# Comparing nanobody variants against a PIN domain protein

The target is a PIN domain-containing protein from Burkholderiaceae: MVVFDAGVLISLLTPRKTELHKRERLDFLVRTLRQARTKILIPTPALSELLVHAPDLADEFSRSSGFEVVPFDQRAAIECSLSIRTALSTGNKKGKQNAAWSKVKFDHQIVAIARSRLATCIYSDDTGLRNFARSIGLHAISTDELPEDPSRAQGQLDLDEQRS

The starting nanobody, numbered sequentially like the target, is: ELQLVESGGGLVQAGGSLTVSCAASGDISRFNWMGWSRQAPGKERELVAEIYYYGVIRYADTVKGRFTISRDNAKNTLYLQMNSLKPEDTAMYYCAARSIFLDDDRGLHWGQGTQVTVSG

Predicted structure:
Amino acid sequence: MVVFDAGVLISLLTPRKTELHKRERLDFLVRTLRQARTKILIPTPALSELLVHAPDLADEFSRSSGFEVVPFDQRAAIECSLSIRTALSTGNKKGKQNAAWSKVKFDHQIVAIARSRLATCIYSDDTGLRNFARSIGLHAISTDELPEDPSRAQGQLDLDEQRS
Amino acid sequence: ELQLVESGGGLVQAGGSLTVSCAASGDISRFNWMGWSRQAPGKERELVAEIYYYGVIRYADTVKGRFTISRDNAKNTLYLQMNSLKPEDTAMYYCAARSIFLDDDRGLHWGQGTQVTVSG
């Protein structure tokens, strides 16, 4: 099982023009993961961020067998509390983080959900989220680390060749 | 399952205008990407316009400024307005849609196409 964060979901489903290269890599990733029967976990905090911009997708992940919407439940909340306590202790001793504290808490929620579900990897373009995930033994991959779709011209016609 | 049906093709004189339509049998909000491709005889199919679900639009350089893609979610229909048509725009025009939410995903669903012929 793998996790997509809010930024990856937004790049995949609501890309800006400058993010179209990210969308293409993420689309290829999703097809690869589905062919491998790897479930993609959608944390409810990340879903909430996506639905601000894409409300019509509210039910789409639940209606697909390749995705699972995962709540921030009591197990995840306990995991999150422990990681936040550690971050508060470390942040106070080492000075300011580069991100707002509300964003740090959000990142900890995403990672706590992933950990509570024993996910093997988180996909994220957020450096802070990836660094935190790696610090607790989770693999974390950015879209820049993903392979490009080998076919760009009507690439959709060549996709079966590339995945077989 | 999902079916895409193009219409509105035909014969038009150079410099003229034409709108082709693509009606979907299902809710197009399930498709994070839709587009128009064309194939002239003896040539490879090429993407001419694409639209991401939330309005991000891209055009091929050969049609930029002349073609306009749009979608009407209430009608489950994708449009391509083609202005200032040239003989080199003569092709079969195909509607395409992609969803990450559907099983058995080659990435794309295609329509049967509609012929556009530009004379003169």

Every structure and binding effect here is computed, and none has been measured.

## Step 1: Asp105 to Ala, Gly107 to Asp

Problem: What happens when the binder's CDR3 loop takes Asp105 to Ala and Gly107 to Asp?

Solution: Predicted affinity is about unchanged, so the starting design remains the incumbent, the best so far. Ala105 gives up a marginal contact with target Arg31. Asp107 rests against that arginine but also approaches the target's negatively charged Asp27, so attraction and repulsion may cancel.

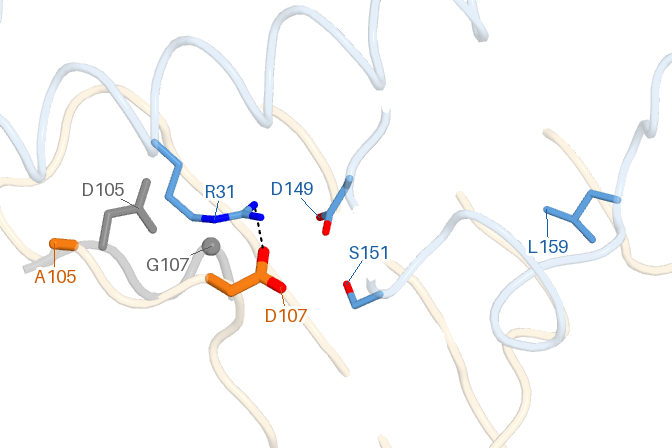
Asp105 to Ala and Gly107 to Asp, with old side chains gray, new ones orange, and target residues, including Arg31 and Asp149, blue. Throughout, dashed lines are the polar contacts of just the one model drawn; a bond that most other predictions lack is treated as absent in the text.

## Step 2: Tyr54 to Asn, Arg58 to Thr

Problem: How do Tyr54 to Asn and Arg58 to Thr fare in CDR2?

Solution: The pair is expected to enhance affinity, and both replacements carry forward. The binder shifts, and position 54 trades a hydrogen bond to the backbone of target Ala54 for bonds to the backbone of Thr14 and Pro15. A short amide plausibly suits this loop. Thr58 loses a salt bridge to target Glu24 but removes a positive charge near Arg152. Either replacement could account for the gain.

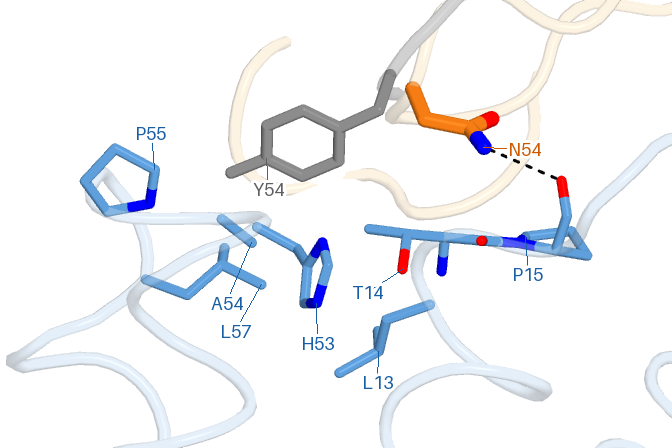
Tyr54 to Asn beside target Thr14, Pro15 and Ala54.

## Step 3: Phe101 to Leu

Problem: What does Phe101 to Leu do in CDR3?

Solution: Predicted affinity decreases sharply. In the incumbent, Phe101 nestles among target Leu13, Leu57, Glu60, Phe61 and Phe67, a mostly hydrophobic patch. Leucine may be too small to fill it, though the variant cannot be placed reliably enough to check.

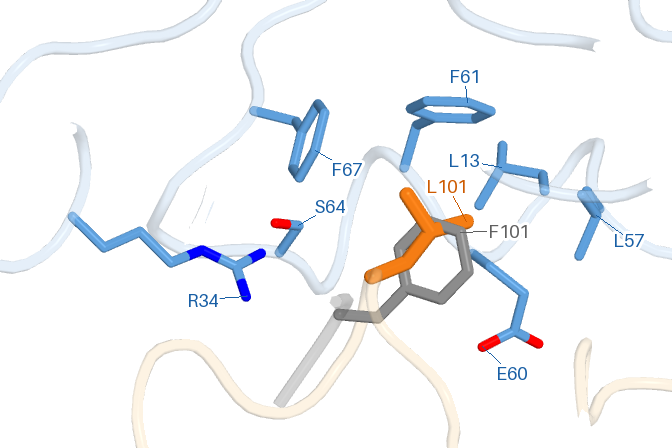
Phe101 to Leu among target Leu13, Leu57, Phe61 and Phe67.

## Step 4: Tyr53 to Ile, Phe101 to Leu

Problem: What if Tyr53 to Ile in CDR2 accompanies Phe101 to Leu?

Solution: This variant scores below the incumbent. Tyr53 lies against target Thr14, Ala54 and Leu57, whereas isoleucine only grazes the surface. Leu101 still meets target Glu60, Phe61 and Phe67 but loses Leu13 and Leu57. Thinner packing at either site could be responsible.

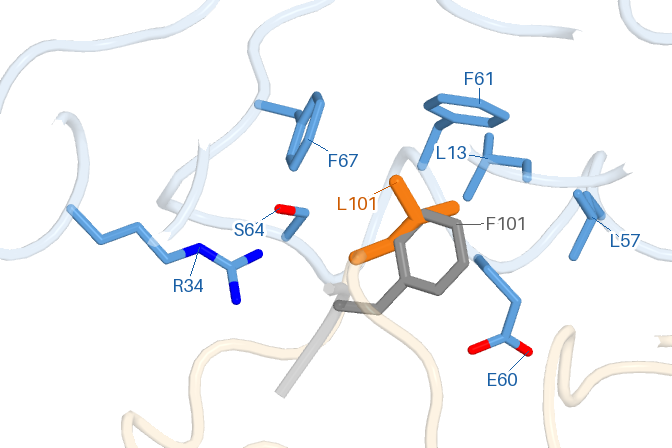
Phe101 to Leu with target Leu13, Leu57, Glu60 and Phe61.

## Step 5: Phe101 to His

Problem: How does a different ring, Phe101 to His, compare?

Solution: The modelled interaction gets much weaker, and no dependable binding geometry emerges. Histidine is aromatic but smaller and more polar than phenylalanine, probably a poor match for the target's leucines and phenylalanines here.

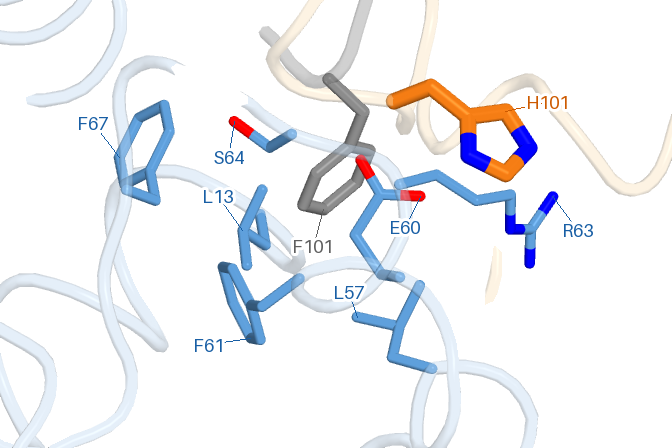
Phe101 to His amid target Leu13, Leu57, Phe61 and Phe67.

## Step 6: Tyr53 to Leu, Asp103 to Leu

Problem: What follows from Tyr53 to Leu in CDR2 plus Asp103 to Leu in CDR3?

Solution: Together they are predicted to impair binding. Leu53 keeps target Leu57 but lets go of Thr14 and Ala54. Leu103 leans on target Arg34, yet cannot reproduce aspartate's salt bridge to it or its hydrogen bond to Ser65. Both losses may contribute.

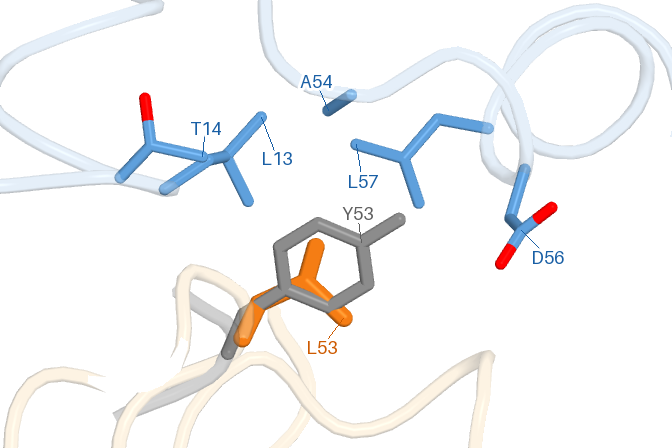
Tyr53 to Leu near target Thr14, Ala54 and Leu57.

## Step 7: Ile100 to Tyr

Problem: What is the effect of Ile100 to Tyr in CDR3?

Solution: The replacement is expected to reduce affinity. Tyrosine keeps isoleucine's hydrophobic partners, target Leu12, Leu13, Val30 and Phe67, and adds hydrogen bonds to Arg23 and Asp27. Elsewhere, however, binder Asn32 leaves target Leu13, binder Ile57 loses its backbone hydrogen bond to target Lys17, and binder Asp103 loses its salt bridge. Accommodating the ring seems to cost more than its new bonds repay.

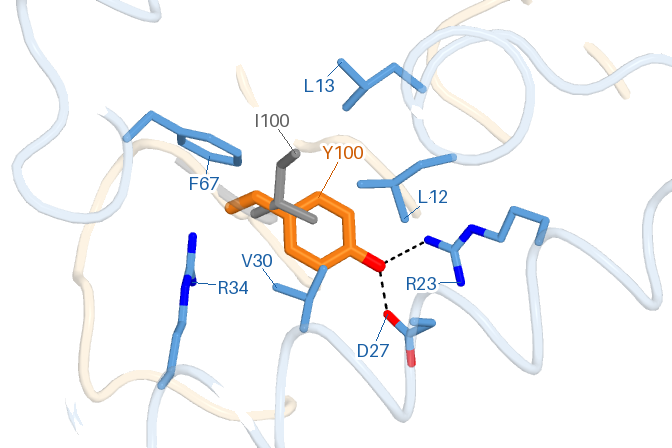
Ile100 to Tyr with target Leu12, Arg23, Asp27 and Val30.

## Step 8: Asn54 to Leu, Phe101 to Lys

Problem: Where do Asn54 to Leu and Phe101 to Lys leave the binder?

Solution: It scores far below the incumbent, and its position on the target is uncertain. Leucine's side chain cannot make asparagine's hydrogen bonds to the target backbone, while lysine would bring a charge into the hydrophobic patch. Either mismatch might be enough.

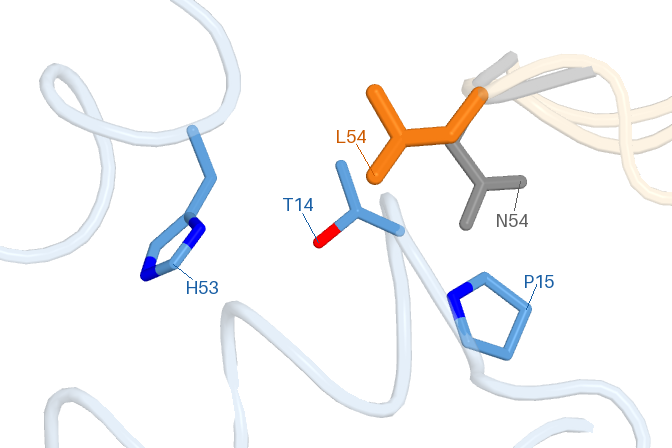
Asn54 to Leu, overlaid on the incumbent's pose, near target Thr14, Pro15 and His53.

## Step 9: Asn54 to His

Problem: What about another polar side chain, Asn54 to His?

Solution: Predicted affinity decreases. Histidine still touches target Thr14 but forms no hydrogen bonds to the backbone of Thr14 or Pro15, and a new contact between binder Trp110 and target Gln162 does not compensate. The amide's geometry appears to matter beyond its polarity.

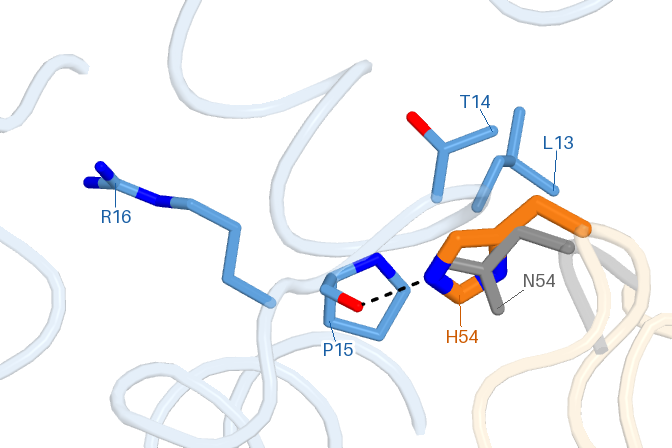
Asn54 to His beside target Thr14, Pro15 and Arg16.

## Step 10: Phe101 to Leu, Leu102 to Tyr

Problem: What if Phe101 to Leu and Leu102 to Tyr move the aromatic ring one place along CDR3?

Solution: The change is predicted to impair binding severely. The incumbent's Leu102 bonds to target Arg34 through its backbone, and the variant has no trustworthy pose for comparison. Since Phe101 to Leu alone also fares very poorly, tyrosine need not be at fault.

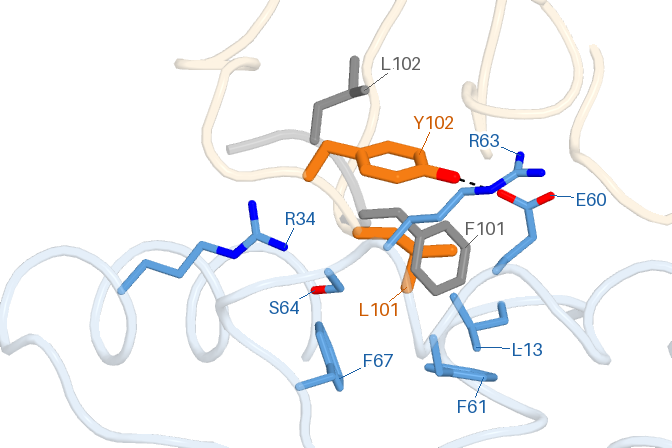
Phe101 to Leu and Leu102 to Tyr near target Arg34, Phe61 and Ser64.

## Step 11: Ile57 to Thr, Phe101 to Leu

Problem: How does Ile57 to Thr in CDR2 combine with Phe101 to Leu?

Solution: The modelled interaction gets weaker. Thr57 lacks the earlier backbone hydrogen bond to target Lys17, and Leu101 misses target Leu57 and Glu60. Binder Tyr53 gains hydrogen bonds to target Asp56, but binder Arg30 and Asp103 lose their salt bridges, suggesting a disturbance that spreads beyond the replaced residues.

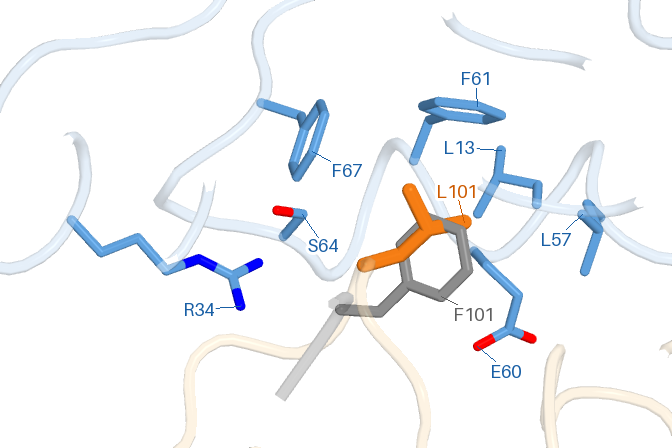
Phe101 to Leu alongside target Leu13, Leu57, Glu60 and Phe67.

## Step 12: Arg98 to Asp, Ile100 to Trp

Problem: What comes of Arg98 to Asp with Ile100 to Trp in CDR3?

Solution: Predicted affinity decreases steeply, and no convincing complex forms. Arg98 makes a salt bridge with target Asp27, which an aspartate would probably repel. Tryptophan may also crowd isoleucine's site, but the effects cannot be separated.

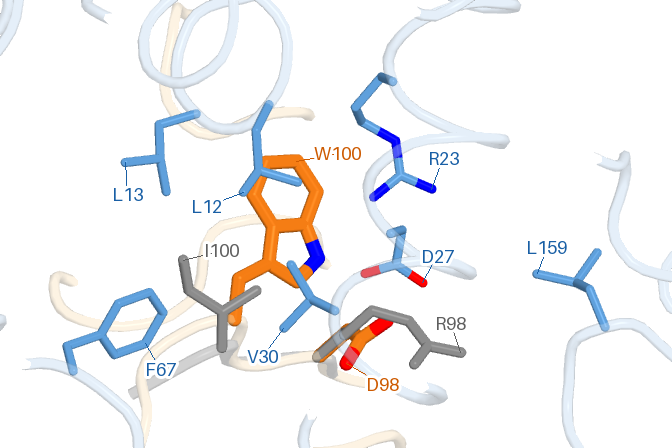
Arg98 to Asp and Ile100 to Trp, overlaid on the incumbent's pose, with target Leu13, Asp27 and Val30.

## Step 13: Asp103 to Leu

Problem: What does Asp103 to Leu do by itself?

Solution: It is expected to reduce affinity. The salt bridge to target Arg34 and the hydrogen bond to Ser65 give way to glancing contacts. This isolates one replacement from step 6 and suggests that the carboxylate matters in its own right.

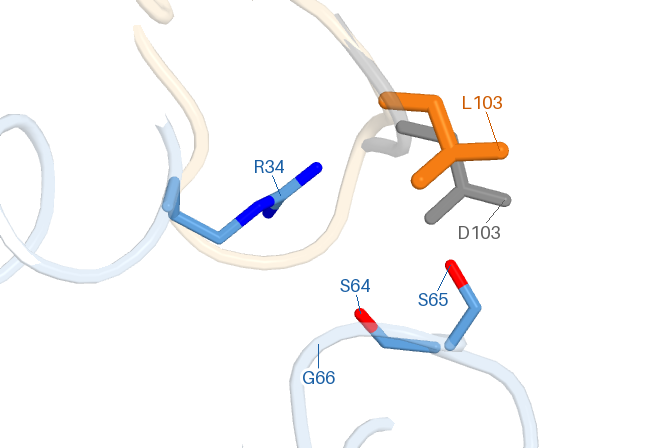
Asp103 to Leu next to target Arg34 and Ser65.

## Step 14: Tyr52 to Thr

Problem: How does the binder respond to Tyr52 to Thr in CDR2?

Solution: The variant scores above the incumbent and takes its place. Threonine keeps the contact with target Pro15 while giving up Leu20 and Arg23. Binder Arg98 no longer sits near target Arg23, which may ease repulsion, although binder Arg106 loses a salt bridge to target Glu161. The contacts do not clearly explain the gain.

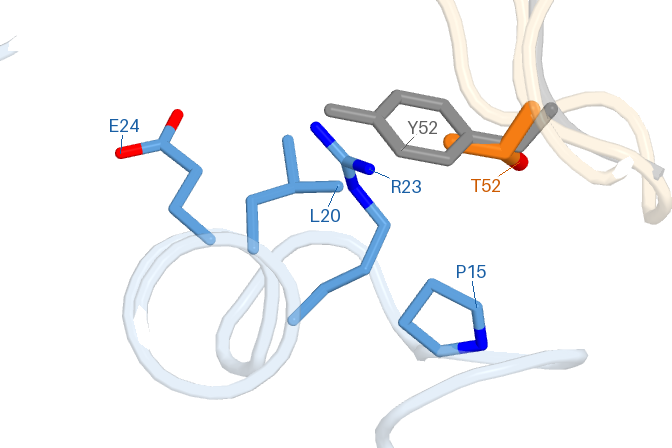
Tyr52 to Thr with target Pro15, Leu20 and Arg23.

## Step 15: Trp33 to Ala, Asp105 to Gly

Problem: What happens with Trp33 to Ala in CDR1 and Asp105 to Gly in CDR3?

Solution: Predicted affinity holds roughly steady, and the incumbent stays. Ala33 loses tryptophan's contact with target Leu157, while position 105 only skims the target before and after. Neither original side chain looks essential.

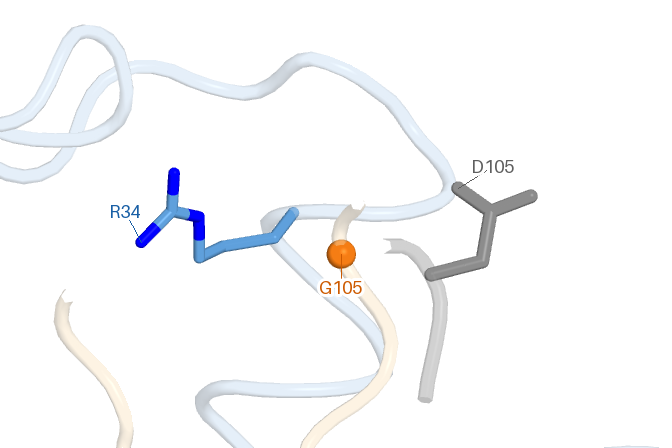
Asp105 to Gly with target Arg34.

## Step 16: Arg106 to Tyr

Problem: How does Arg106 to Tyr in CDR3 fare?

Solution: The modelled interaction gets far weaker, leaving the binder's placement unresolved. Arg106 lies against target Glu161, so its positive charge may help, but without a salt bridge in the incumbent, that contact hardly explains so large an effect.

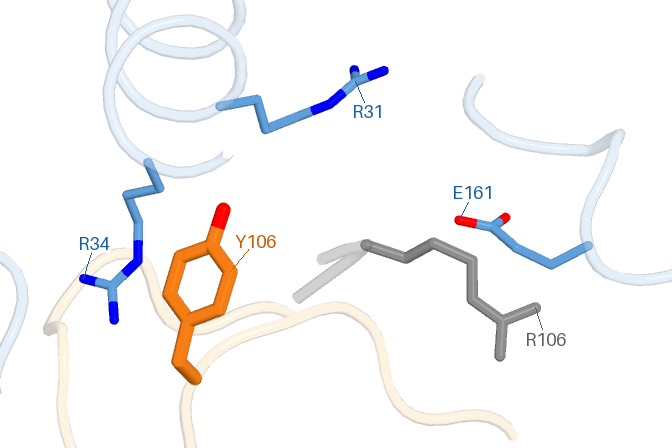
Arg106 to Tyr, overlaid on the incumbent's pose, with target Arg31, Arg34 and Glu161.

## Step 17: Phe101 to Leu, Leu102 to Tyr

Problem: What do Phe101 to Leu and Leu102 to Tyr do now that the binder carries Thr52?

Solution: The pair again scores far below the incumbent. The binder adopts a different pose, with Tyr102 against target Arg63 and Ser64. Leu101 retains target Leu13, Phe61 and Phe67 but loses Leu57 and Glu60. A neighboring ring apparently cannot stand in for Phe101.

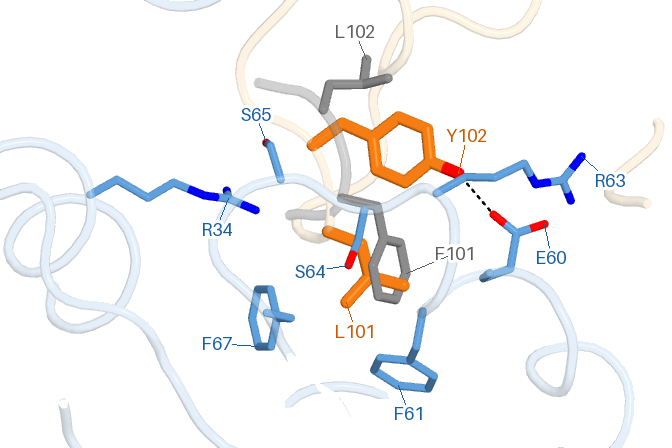
Phe101 to Leu and Leu102 to Tyr with target Phe61, Arg63 and Ser64.

## Step 18: Ser29 to Phe, Ile57 to Thr

Problem: What results from Ser29 to Phe in CDR1 with Ile57 to Thr in CDR2?

Solution: Predicted affinity increases greatly, and both replacements join the incumbent. Where serine only brushes the target, Phe29 lies against Asp56 and Glu60. Thr57 preserves the backbone hydrogen bond to target Lys17. Binder Leu108 also picks up target Leu157, while binder Phe101 loses target Phe67. The extra surface covered by the new ring is a plausible cause, though neither replacement is tested alone.

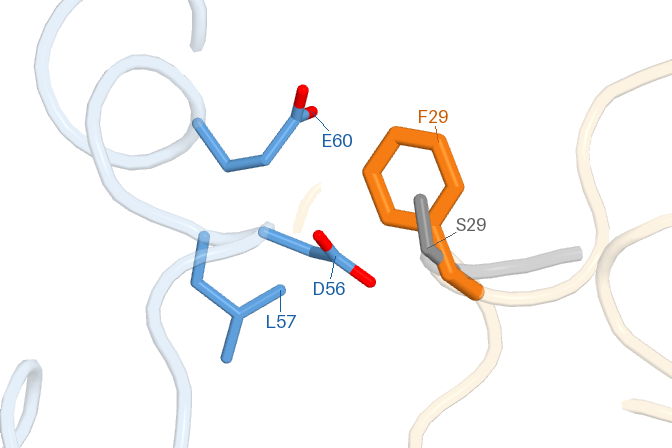
Ser29 to Phe beside target Asp56, Leu57 and Glu60.

## The resulting design

The step 18 variant is the best of the series, with predicted binding far stronger than the starting design's. It carries Ser29 to Phe, Tyr52 to Thr, Tyr54 to Asn, Ile57 to Thr and Arg58 to Thr.

Its sequence is: ELQLVESGGGLVQAGGSLTVSCAASGDIFRFNWMGWSRQAPGKERELVAEITYNGVTTYADTVKGRFTISRDNAKNTLYLQMNSLKPEDTAMYYCAARSIFLDDDRGLHWGQGTQVTVSG

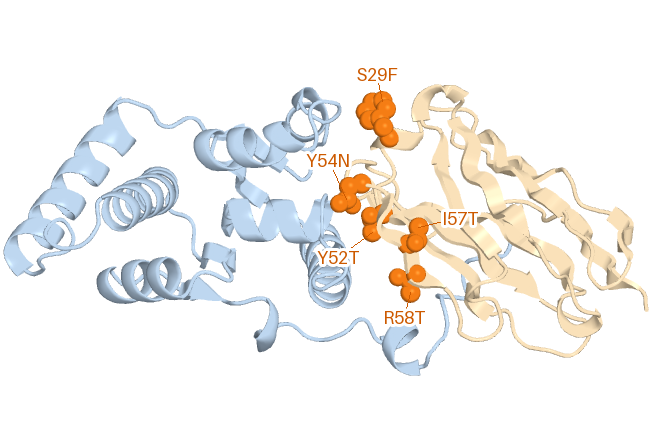
The final complex, with the target pale blue, the binder pale orange, and side chains that differ from the start as orange spheres.

## What this target wants from a binder

The predictions favor a hydrophobic center in CDR3, with Ile100 against target Leu12, Leu13, Val30 and Phe67, and Phe101 against target Leu13, Leu57 and Phe61. Charged residues flank it: binder Asp103 pairs with target Arg34, and binder Arg98 with target Asp27. Arginine is also preferred to tyrosine at binder position 106, for unclear reasons.

In CDR2, they favor a small threonine at 52, tyrosine at 53, and an asparagine at 54 that bonds to the target's backbone. Phe29 adds contact from CDR1. The evidence for binder Phe29, Tyr53, Thr57, Thr58 and Arg98 comes only from paired replacements, so their individual roles are less certain.

The predictions argue against smaller or more polar residues at binder position 101, bulky rings at 100, and giving up the amide at 54 or the carboxylate at 103. They also favor judging a replacement across the whole interface, since new bonds at one position can come with losses elsewhere.